# Reading a nanobody interface on a pentapeptide repeat protein

Target, a pentapeptide repeat-containing protein from Bacillota (possibly one domain of it): MIRIESHIEPTILDISSLVGAKLDNLYLHRAILIGQNLQNASLIKTDLRGAELDSANLSNTDLSESSLIVAFIENANLSNARLVNARLIGACLNNANLEYADLTGADIGGTNFKGAKLFGAKLLCHRINEAIFEGTYFDEYTKWPQEFDPISKGAILVDKKQINK

Starting nanobody: QVQLVESGGGLVQPGGSLRLSCAASGSTSNLLLIGWYRQAPGEQRESVASMIIYGRINYADSVKGRFTISRDNAKNTVALQMNSLKPEDTAVYYCHAIESPLRDFDEYWGQGTQVTVSS

Co-folded model of the target and the binder:
């Protein structure tokens, strides 16, 4: 049994680990998941509005169609995460690892990416001009929408050799 | 439905201060975020400051240390104290809110208030 605490209501799951767990279509509004390991979990269509995911390991998760509106995701690992059509409006992704993450179709209006790593990420998403990219890192493999200039928005192009070391 | 009304804009000299206020009315029980955007002539709209109802505050780097967002829950208002104003802060400032009952969401925008910083 796992108990996920929340500022709203707890969720009790008949599972032994969050790693690789099937957590689709859940009500996790304001869930407290700070530092938790959710790698490889499926969170498709899950309501994570205002969830506390700071420092969580969300690598290789499927967050497609999830709601992360105003979620706290600072310092989290989202490497290789699938965020296709996710709602990230106003989410705090400061210093998050989004390496190779797929944000295709996501809504990132007002999303804060300061300090985040977007190496190889796909940013073919909505409202990119309303997101905060000051101090965000990307490389030549990061995919941006046509006519978006990340450098003019304060993002930093980085030599991938430095990251691989 | 949420309605947002800004006030407090105006003309100020460089180094001066202004305080913007945004009053939110209507069905405000499901507000998740309230804050400020700005748009200068010929520029795209940018986030300036936001307050997530659960306690996190975000600032654009260009205003950090000079602007302070605060909330008066009794009057259901949010304010933006703008100190050490620079000509590049000249813009129309918009109050912005996100209401999210259940899985859907609604965004609301004020009509804007002009801030002009010039000598």
């Amino acid at each position: 049994m796992i108990r996920i605490e929340s500022h709203i209501e707890p969720t009790i799951l008949d599972i032994s680990s969050l790693v690789g767990a099937k957590l689709d279509n859940l009500y996790l509004h304001r869930a407290i998941l700070i530092g938790q390991n959710l790698q490889n979990a499926s969170l498709i269509k899950t309501d994570l509005r205002g969830a506390e995911l700071d420092s969580a390991n969300l690598s290789n998760t499927d967050l497609s169609e999830s709601s992360l509106i105003v979620a706290f995701i600072e310092n989290a690992n989202l490497s290789n995460a699938r965020l296709v059509n996710a709602r990230l409006i106003g989410a705090c992704l400061n210093n998050a690892n989004l390496e190779y993450a797929d944000l295709t179709g996501a809504d990132i209006g007002g999303t804060n990416f300061k300090g985040a790593k977007l190496f190889g990420a796909k940013l073919l998403c909505h409202r990119i001009n309303e997101a905060i990219f000051e101090g965000t890192y990307f490389d030549e493999y990061t995919k941006w929408p046509q006519e978006f200039d990340p450098i003019s928005k304060g993002a930093i192009l980085v030599d991938k050799k430095q990251i691989n070391k | 439905q949420v309605q947002l009304v800004e006030s407090g804009g105006g003309l100020v000299q460089p180094g001066g201060s202004l305080r913007l206020s945004c009053a939110a009315s209507g069905s405000t029980s499901n507000l998740l975020l309230i804050g400020w955007y700005r748009q200068a002539p010929g520029e795209q709209r940018e986030s300036v400051a936001s307050m997530i109802i659960y306690g996190r505050i975000n600032y654009a780097d260009s205003v950090k240390g000079r602007f302070t967002i605060s909330r008066d829950n009794a009057k259901n208002t949010v304010a933006l104290q703008m100190n050490s104003l620079k000509p590049e802060d000249t813009a129309v400032y918009y109050c912005h809110a996100i209401e999210s009952p259940l899985r859907d969401f609604d965004e609301y925008w004020g009509q804007g208030t002009q801030v002009t910083v010039s000598s």

The site consists mostly of target loops. It has a hydrophobic patch (Ile69, Val70, Phe72, Ile89), several arginines (Arg30, Arg49, Arg87, Arg127) and an acidic cluster (Glu52, Asp54, Glu74). All three of the nanobody's binding loops, CDR1 to CDR3, reach it, as does part of the framework.

Structures and changes in binding are predicted here, not measured. Numbering is sequential along each chain and follows no antibody scheme. Every swap is in the nanobody, and each variant is compared with the parent sequence, the best design up to that point.

## CDR1 and CDR3

Problem: What follows from Leu33→Lys in CDR1 with Leu102→Pro and Arg103→Tyr in CDR3?

Solution: The variant is predicted to weaken binding and is dropped. Lys33 keeps leucine's contact with target Val70 and adds a hydrogen bond to the target's Gly90 backbone. Positions 102 and 103 lose backbone hydrogen bonds to target Arg49 and Arg87, though nanobody Pro101 gains one to the former. No single swap can be blamed.

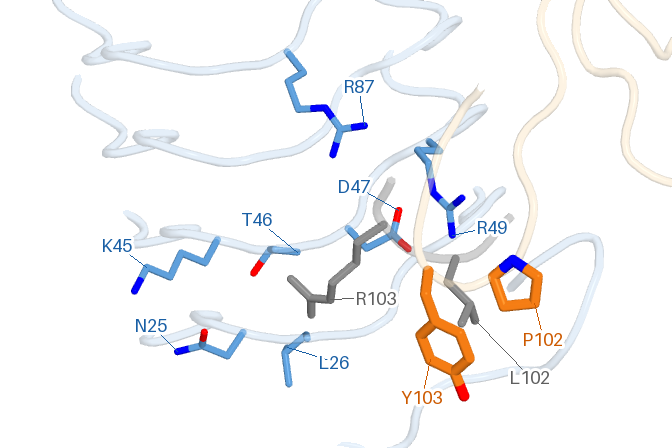
Arg103→Tyr and Leu102→Pro near target Arg49 and Arg87, with old side chains gray, new ones orange and target residues blue. Here and below, any dashes link polar atoms that lie close in one sampled model; some don't hold up in repeat predictions, and the text doesn't count them.

Problem: How does Arg103→Pro fare alone?

Solution: It is predicted to be neutral, so the parent sequence stands. The backbone hydrogen bond to target Arg87 gives way to a glancing contact, suggesting that neither this bond nor the arginine side chain is essential.

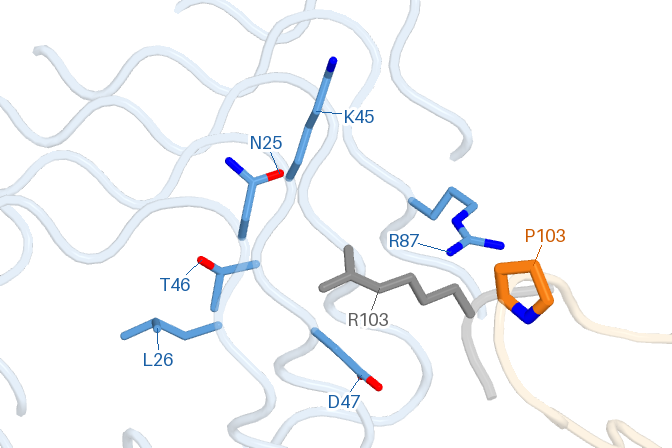
Arg103→Pro with target Lys45, Asp47 and Arg87.

Problem: What does pairing Asn30→Asp in CDR1 with Arg103→Tyr do?

Solution: Predicted affinity increases, and this becomes the parent sequence. Asp30 brushes target Arg30, where asparagine had no steady contact, while Tyr103 gives up the bond to target Arg87. In CDR2, Ile53 gains contact with target Phe72, and Tyr54 with target His7 and the Gly50 backbone. Both swaps make the nanobody more negative, which may suit the target's arginines, but their contributions cannot be separated.

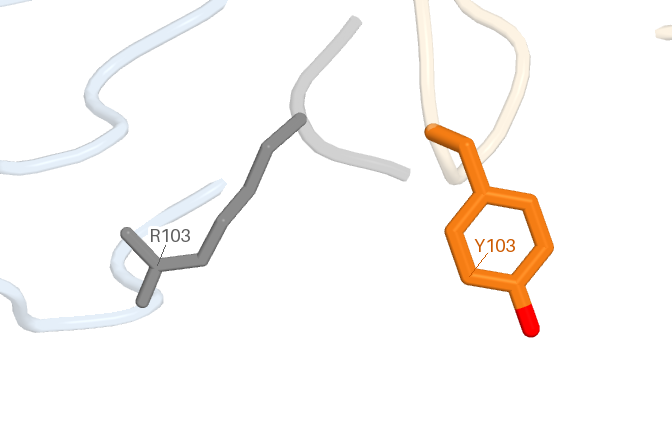
Arg103→Tyr, with the old binder laid onto the new pose and no target residue close enough to draw.

Problem: What happens with Asp104→Arg and Phe105→Tyr in CDR3?

Solution: The pair ranks far worse and is discarded. Arg104 makes a backbone hydrogen bond to target Arg49, which aspartate only grazed. Tyr105 keeps the ring against target Ile69 and Ile89 and adds Arg87. However, CDR2 loses contacts with target Phe72, Gly50 and Glu52. Placing a positive charge among target arginines is a plausible cost.

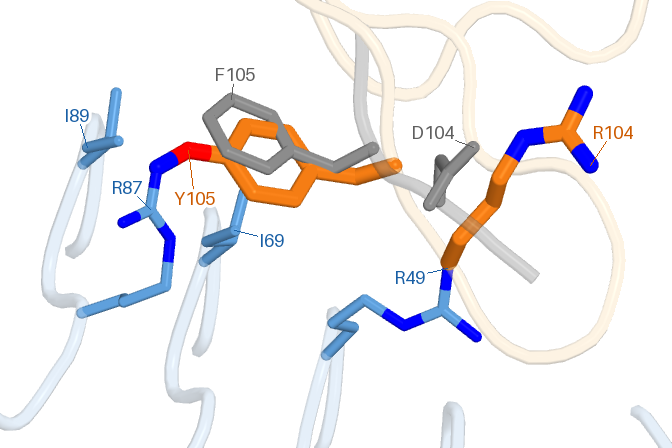
Phe105→Tyr and Asp104→Arg with target Arg49, Ile69, Arg87 and Ile89.

Problem: How do Leu32→Ile and Leu33→Arg in CDR1 combine with Asp104→Glu?

Solution: They are predicted to be strongly deleterious and are not kept. Positions 32 and 33 still rest on target Val70, and 104 still skims target Arg49, while nanobody Pro101 loses its backbone bond to that arginine. Arg33 may suit a hydrophobic neighbour poorly, but the contacts do little to explain so large a loss.

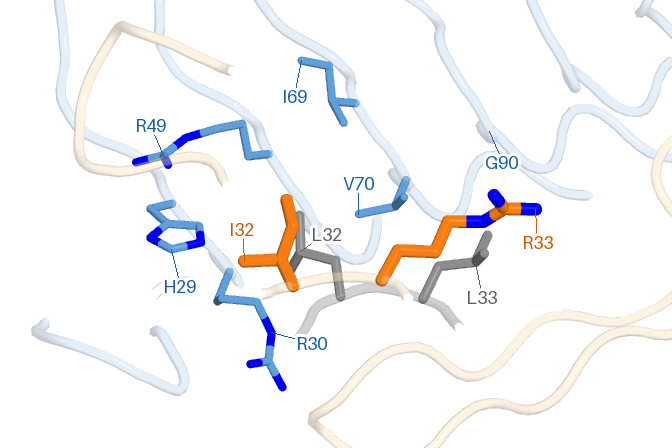
Leu32→Ile and Leu33→Arg with target Arg49, Ile69, Val70 and Gly90.

## The hydrophobic patch and its rim

Problem: What is the effect of Ile52→Lys in CDR2?

Solution: This swap is predicted to strengthen binding and joins the parent sequence. Isoleucine touched only target Phe72. Lysine lies along target Val70, Phe72 and Cys92 and hydrogen-bonds to the Gly90 backbone. Its long carbon chain probably serves as a hydrophobic surface while delivering the amino group to a carbonyl.

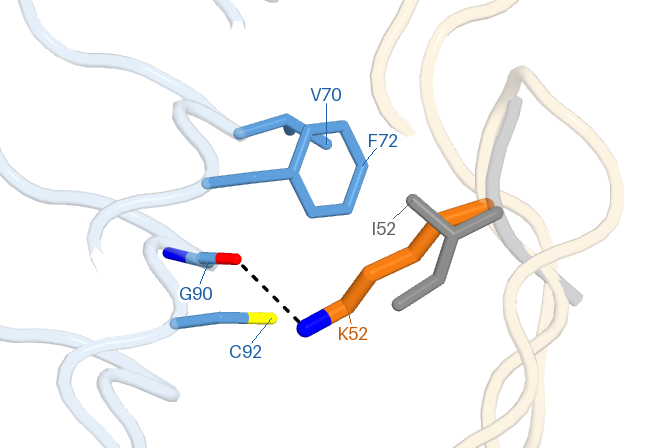
Ile52→Lys with target Val70, Phe72, Gly90 and Cys92.

Problem: What comes of Phe105→Gln?

Solution: Predicted affinity is about unchanged, and Phe105 stays. Glutamine has none of the ring's steady contacts with target Ile69, Arg87 and Ile89. Its neighbours appear to compensate: nanobody Asp106 meets target Ile69 and forms a salt bridge with Arg87, and nanobody Glu107 reaches target Ile89.

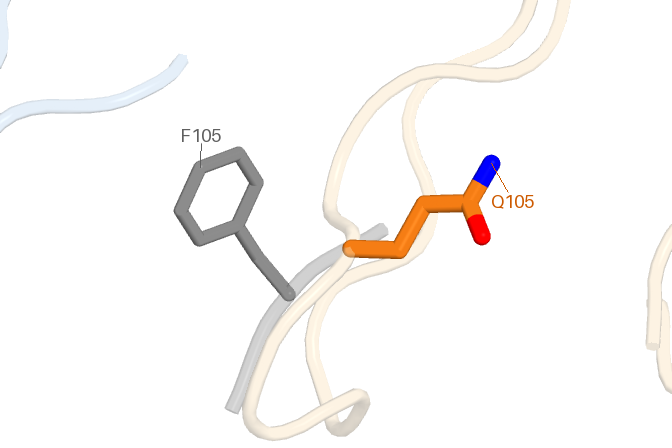
Phe105→Gln, with the old binder laid onto the new pose and no target residue near enough to show.

Problem: What results from Leu33→Phe together with Ser100→Arg and Tyr103→Trp in CDR3?

Solution: The variant ranks far worse and is set aside. Its binding position cannot be modelled reliably, so the new contacts are unknown. Leu33 had touched target Val70 and Ser100 had hydrogen-bonded to target Arg49, while Tyr103 had no steady partner. Added bulk or repulsion between arginines could be responsible.

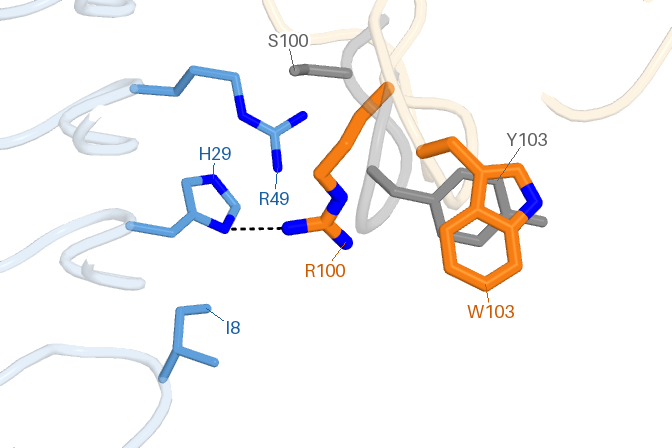
Ser100→Arg and Tyr103→Trp with target Ile8, His29 and Arg49.

Problem: How does the interface respond to Arg56→Tyr in CDR2?

Solution: Predicted affinity decreases sharply, so Arg56 remains. Tyrosine keeps the contact with target Phe72 but loses the salt bridges to target Glu52 and Asp54. Framework Asp61 also stops resting against target Lys114. In this parent sequence, nothing seems to make up for the lost charge pairing.

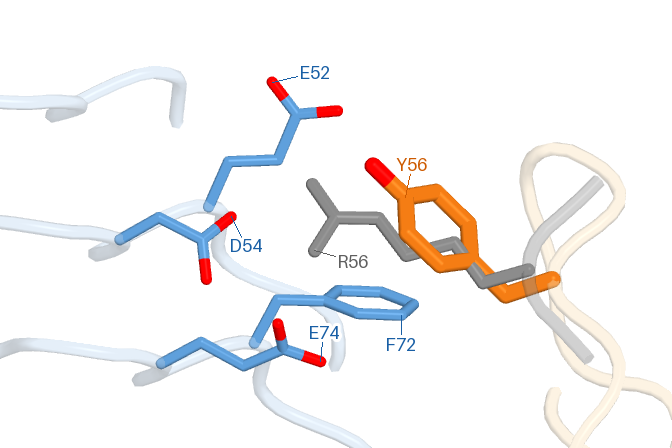
Arg56→Tyr with target Glu52, Asp54, Phe72 and Glu74.

## Around target Arg30, Arg49 and Phe72

Problem: What does Asp30→Gln do?

Solution: It is predicted to be neutral and is not adopted. The salt bridge that Asp30 now makes with target Arg30 dwindles to a faint touch. That pairing seems to contribute little, a reminder that salt bridges differ in worth.

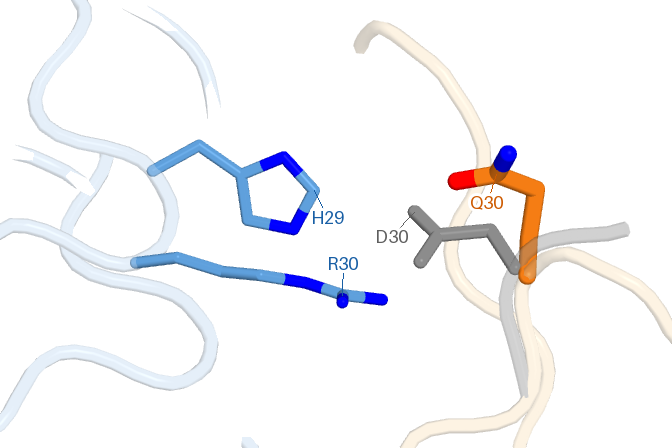
Asp30→Gln with target His29 and Arg30.

Problem: What follows from Ile53→Leu and Asn58→Glu in CDR2 with Ser100→Asp?

Solution: The combination is predicted to be beneficial and becomes the parent sequence. Leu53 keeps target Arg30 and Phe72 but leaves Gly50. Glu58 hydrogen-bonds to target Asn112, which asparagine only brushed, although it lies near the like charge of target Glu74. Where serine had a hydrogen bond to target Arg49, Asp100 forms salt bridges with both Arg30 and Arg49 and a hydrogen bond with His29. This network is an attractive explanation, but the three swaps share the credit.

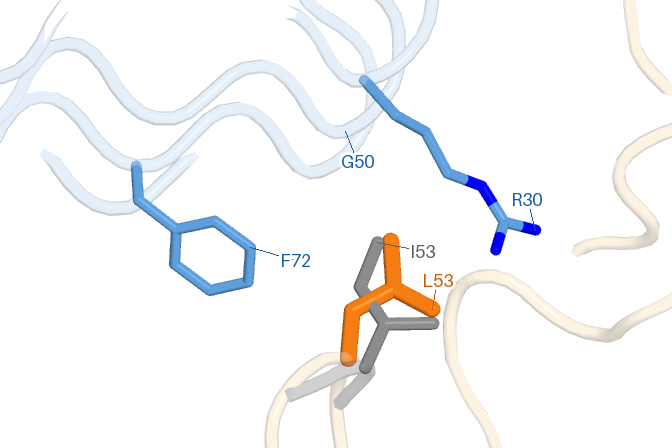
Ile53→Leu with target Arg30, Gly50 and Phe72.

Problem: How do Lys52→Asn and Asp100→Glu fare together?

Solution: They are predicted to weaken binding greatly, and neither is retained. Asn52 merely grazes target Phe72, losing Val70, Cys92 and the Gly90 bond. Glu100 keeps the salt bridge to target Arg30 but loses His29 and Arg49. Nanobody Leu53 and Tyr54 also shed contacts. Side-chain length may matter at either position, since even the swap that preserves charge loses partners.

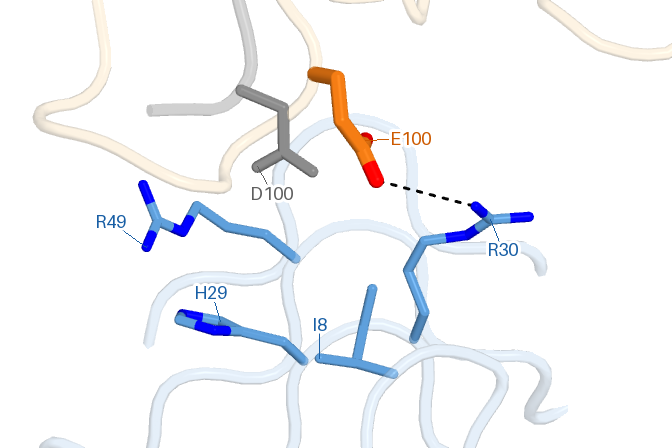
Asp100→Glu with target Ile8, His29, Arg30 and Arg49.

Problem: What is the outcome of Arg56→Phe?

Solution: It ranks about the same, and Arg56 is kept. Salt bridges to target Glu52, Asp54 and Glu74 vanish, but the ring lies against target Phe72 and Cys92, and nanobody Glu58 is no longer close to target Glu74. Extra packing and less repulsion may offset the loss. Tyrosine was tried in a different parent sequence, so its hydroxyl need not explain the contrast.

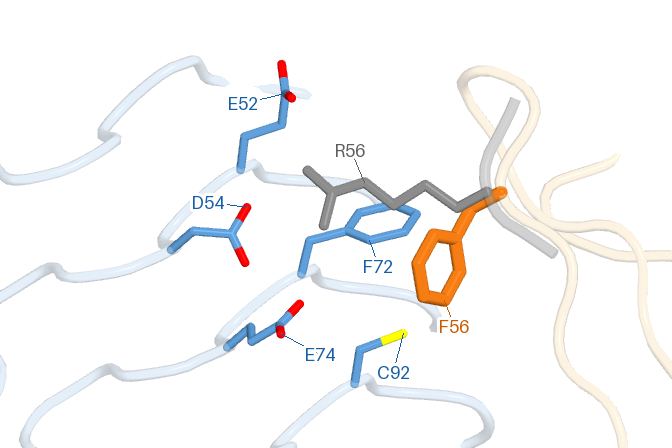
Arg56→Phe with target Glu52, Asp54, Phe72, Glu74 and Cys92.

Problem: What happens when Leu33→Ala, Lys52→Leu and Phe105→Trp are combined?

Solution: Predicted affinity decreases, leaving the parent sequence in place. The smaller Ala33 hardly reaches target Val70. Leu52 covers target Val70 and Phe72 but misses Cys92 and has no amino group for the Gly90 bond. Trp105 keeps phenylalanine's partners, so the contacts point tentatively to the first two swaps.

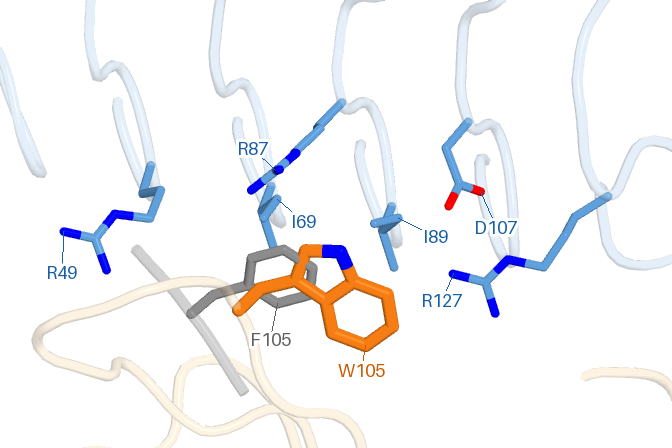
Phe105→Trp with target Arg49, Ile69, Arg87, Ile89 and Arg127.

## Side chains along CDR2 and CDR3

Problem: What comes of Leu53→Tyr with Tyr54→Phe in CDR2?

Solution: This pair is predicted to be strongly deleterious and is dropped. Tyr53 keeps target Arg30 and Phe72 and adds a hydrogen bond to the arginine. Phe54 still touches target His7, Glu52 and Phe72 but, lacking a hydroxyl, loses the bond to the Gly50 backbone. Nanobody Arg56 also loses its salt bridge to target Glu52.

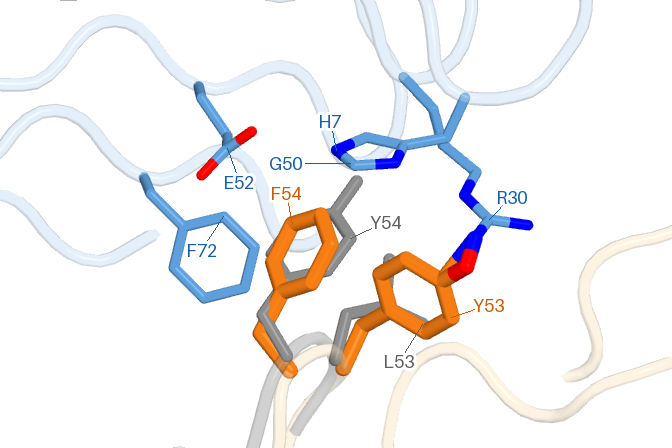
Tyr54→Phe and Leu53→Tyr with target His7, Arg30, Gly50, Glu52 and Phe72.

Problem: How does Phe105→Tyr behave alone?

Solution: It is predicted to be neutral, so phenylalanine stays. Both rings lie against target Ile69, Arg87 and Ile89. This makes Asp104→Arg the likelier cause of the earlier pair's loss, although the parent sequence has since changed.

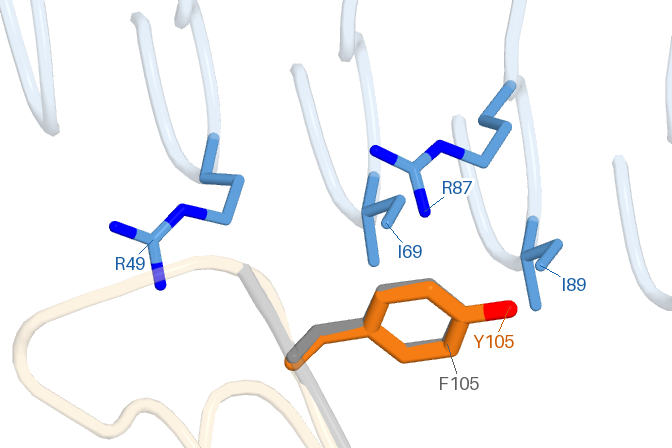
Phe105→Tyr with target Arg49, Ile69, Arg87 and Ile89.

Problem: What does Leu53→Tyr do by itself?

Solution: Predicted affinity hardly changes, and leucine is retained. Position 53 still touches target Arg30 and Phe72. Nanobody Tyr54 gains a hydrogen bond to that arginine as Asp100 loses its salt bridge to it. The double swap's large loss therefore points to Tyr54→Phe, at least alongside Tyr53, and probably to its missing hydroxyl.

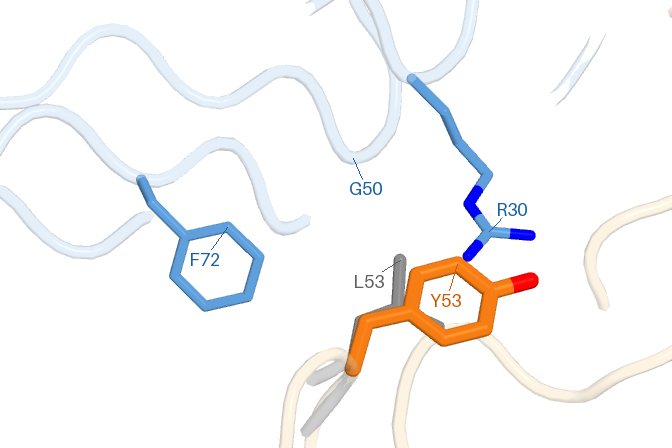
Leu53→Tyr with target Arg30, Gly50 and Phe72.

Problem: What is the effect of Glu107→Asp in CDR3?

Solution: The variant ranks worse and is not carried forward. The salt bridge with target Arg127 survives, but nanobody Asp100 no longer rests against target His29. The shorter side chain may tug the loop out of position, though the contacts do not establish this.

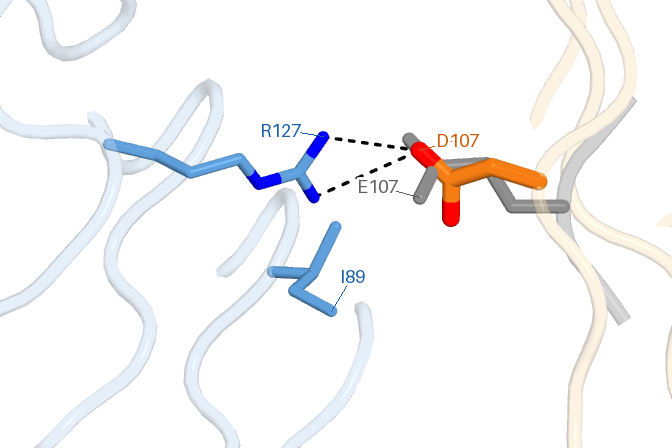
Glu107→Asp with target Ile89 and Arg127.

## The whole interface

The best design carries Asn30→Asp, Ile52→Lys, Ile53→Leu, Asn58→Glu, Ser100→Asp and Arg103→Tyr. It ranks far better than the start, and its interface is predicted with confidence.

Final nanobody: QVQLVESGGGLVQPGGSLRLSCAASGSTSDLLLIGWYRQAPGEQRESVASMKLYGRIEYADSVKGRFTISRDNAKNTVALQMNSLKPEDTAVYYCHAIEDPLYDFDEYWGQGTQVTVSS

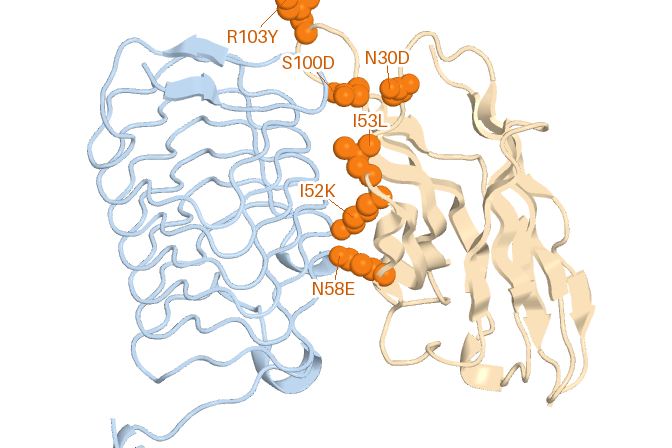
The final complex, with the target pale blue, the binder pale orange and side chains that differ from the start as orange spheres.

The predictions favor a CDR2 that covers target Phe72 while hydrogen-bonding to the nearby backbone. Lys52, the only swap predicted to help on its own, reaches target Gly90, and Tyr54 reaches target Gly50. Position 53 accepts leucine or tyrosine. Arg56 complements the acidic cluster, though phenylalanine ranks similarly in the final sequence.

In CDR3, they favor acids facing the target's arginines: Asp100 between Arg30 and Arg49, Asp104 by Arg87, and glutamate over aspartate at 107 for Arg127. Positions 30, 103 and 105 tolerate some variety.

The predictions argue against arginine at 100 or 104, shortening Lys52, removing the Tyr54 hydroxyl and replacing Leu33 beside target Val70, although each of these was tried only with other swaps. Arg56→Tyr and Glu107→Asp are each predicted to weaken binding on their own.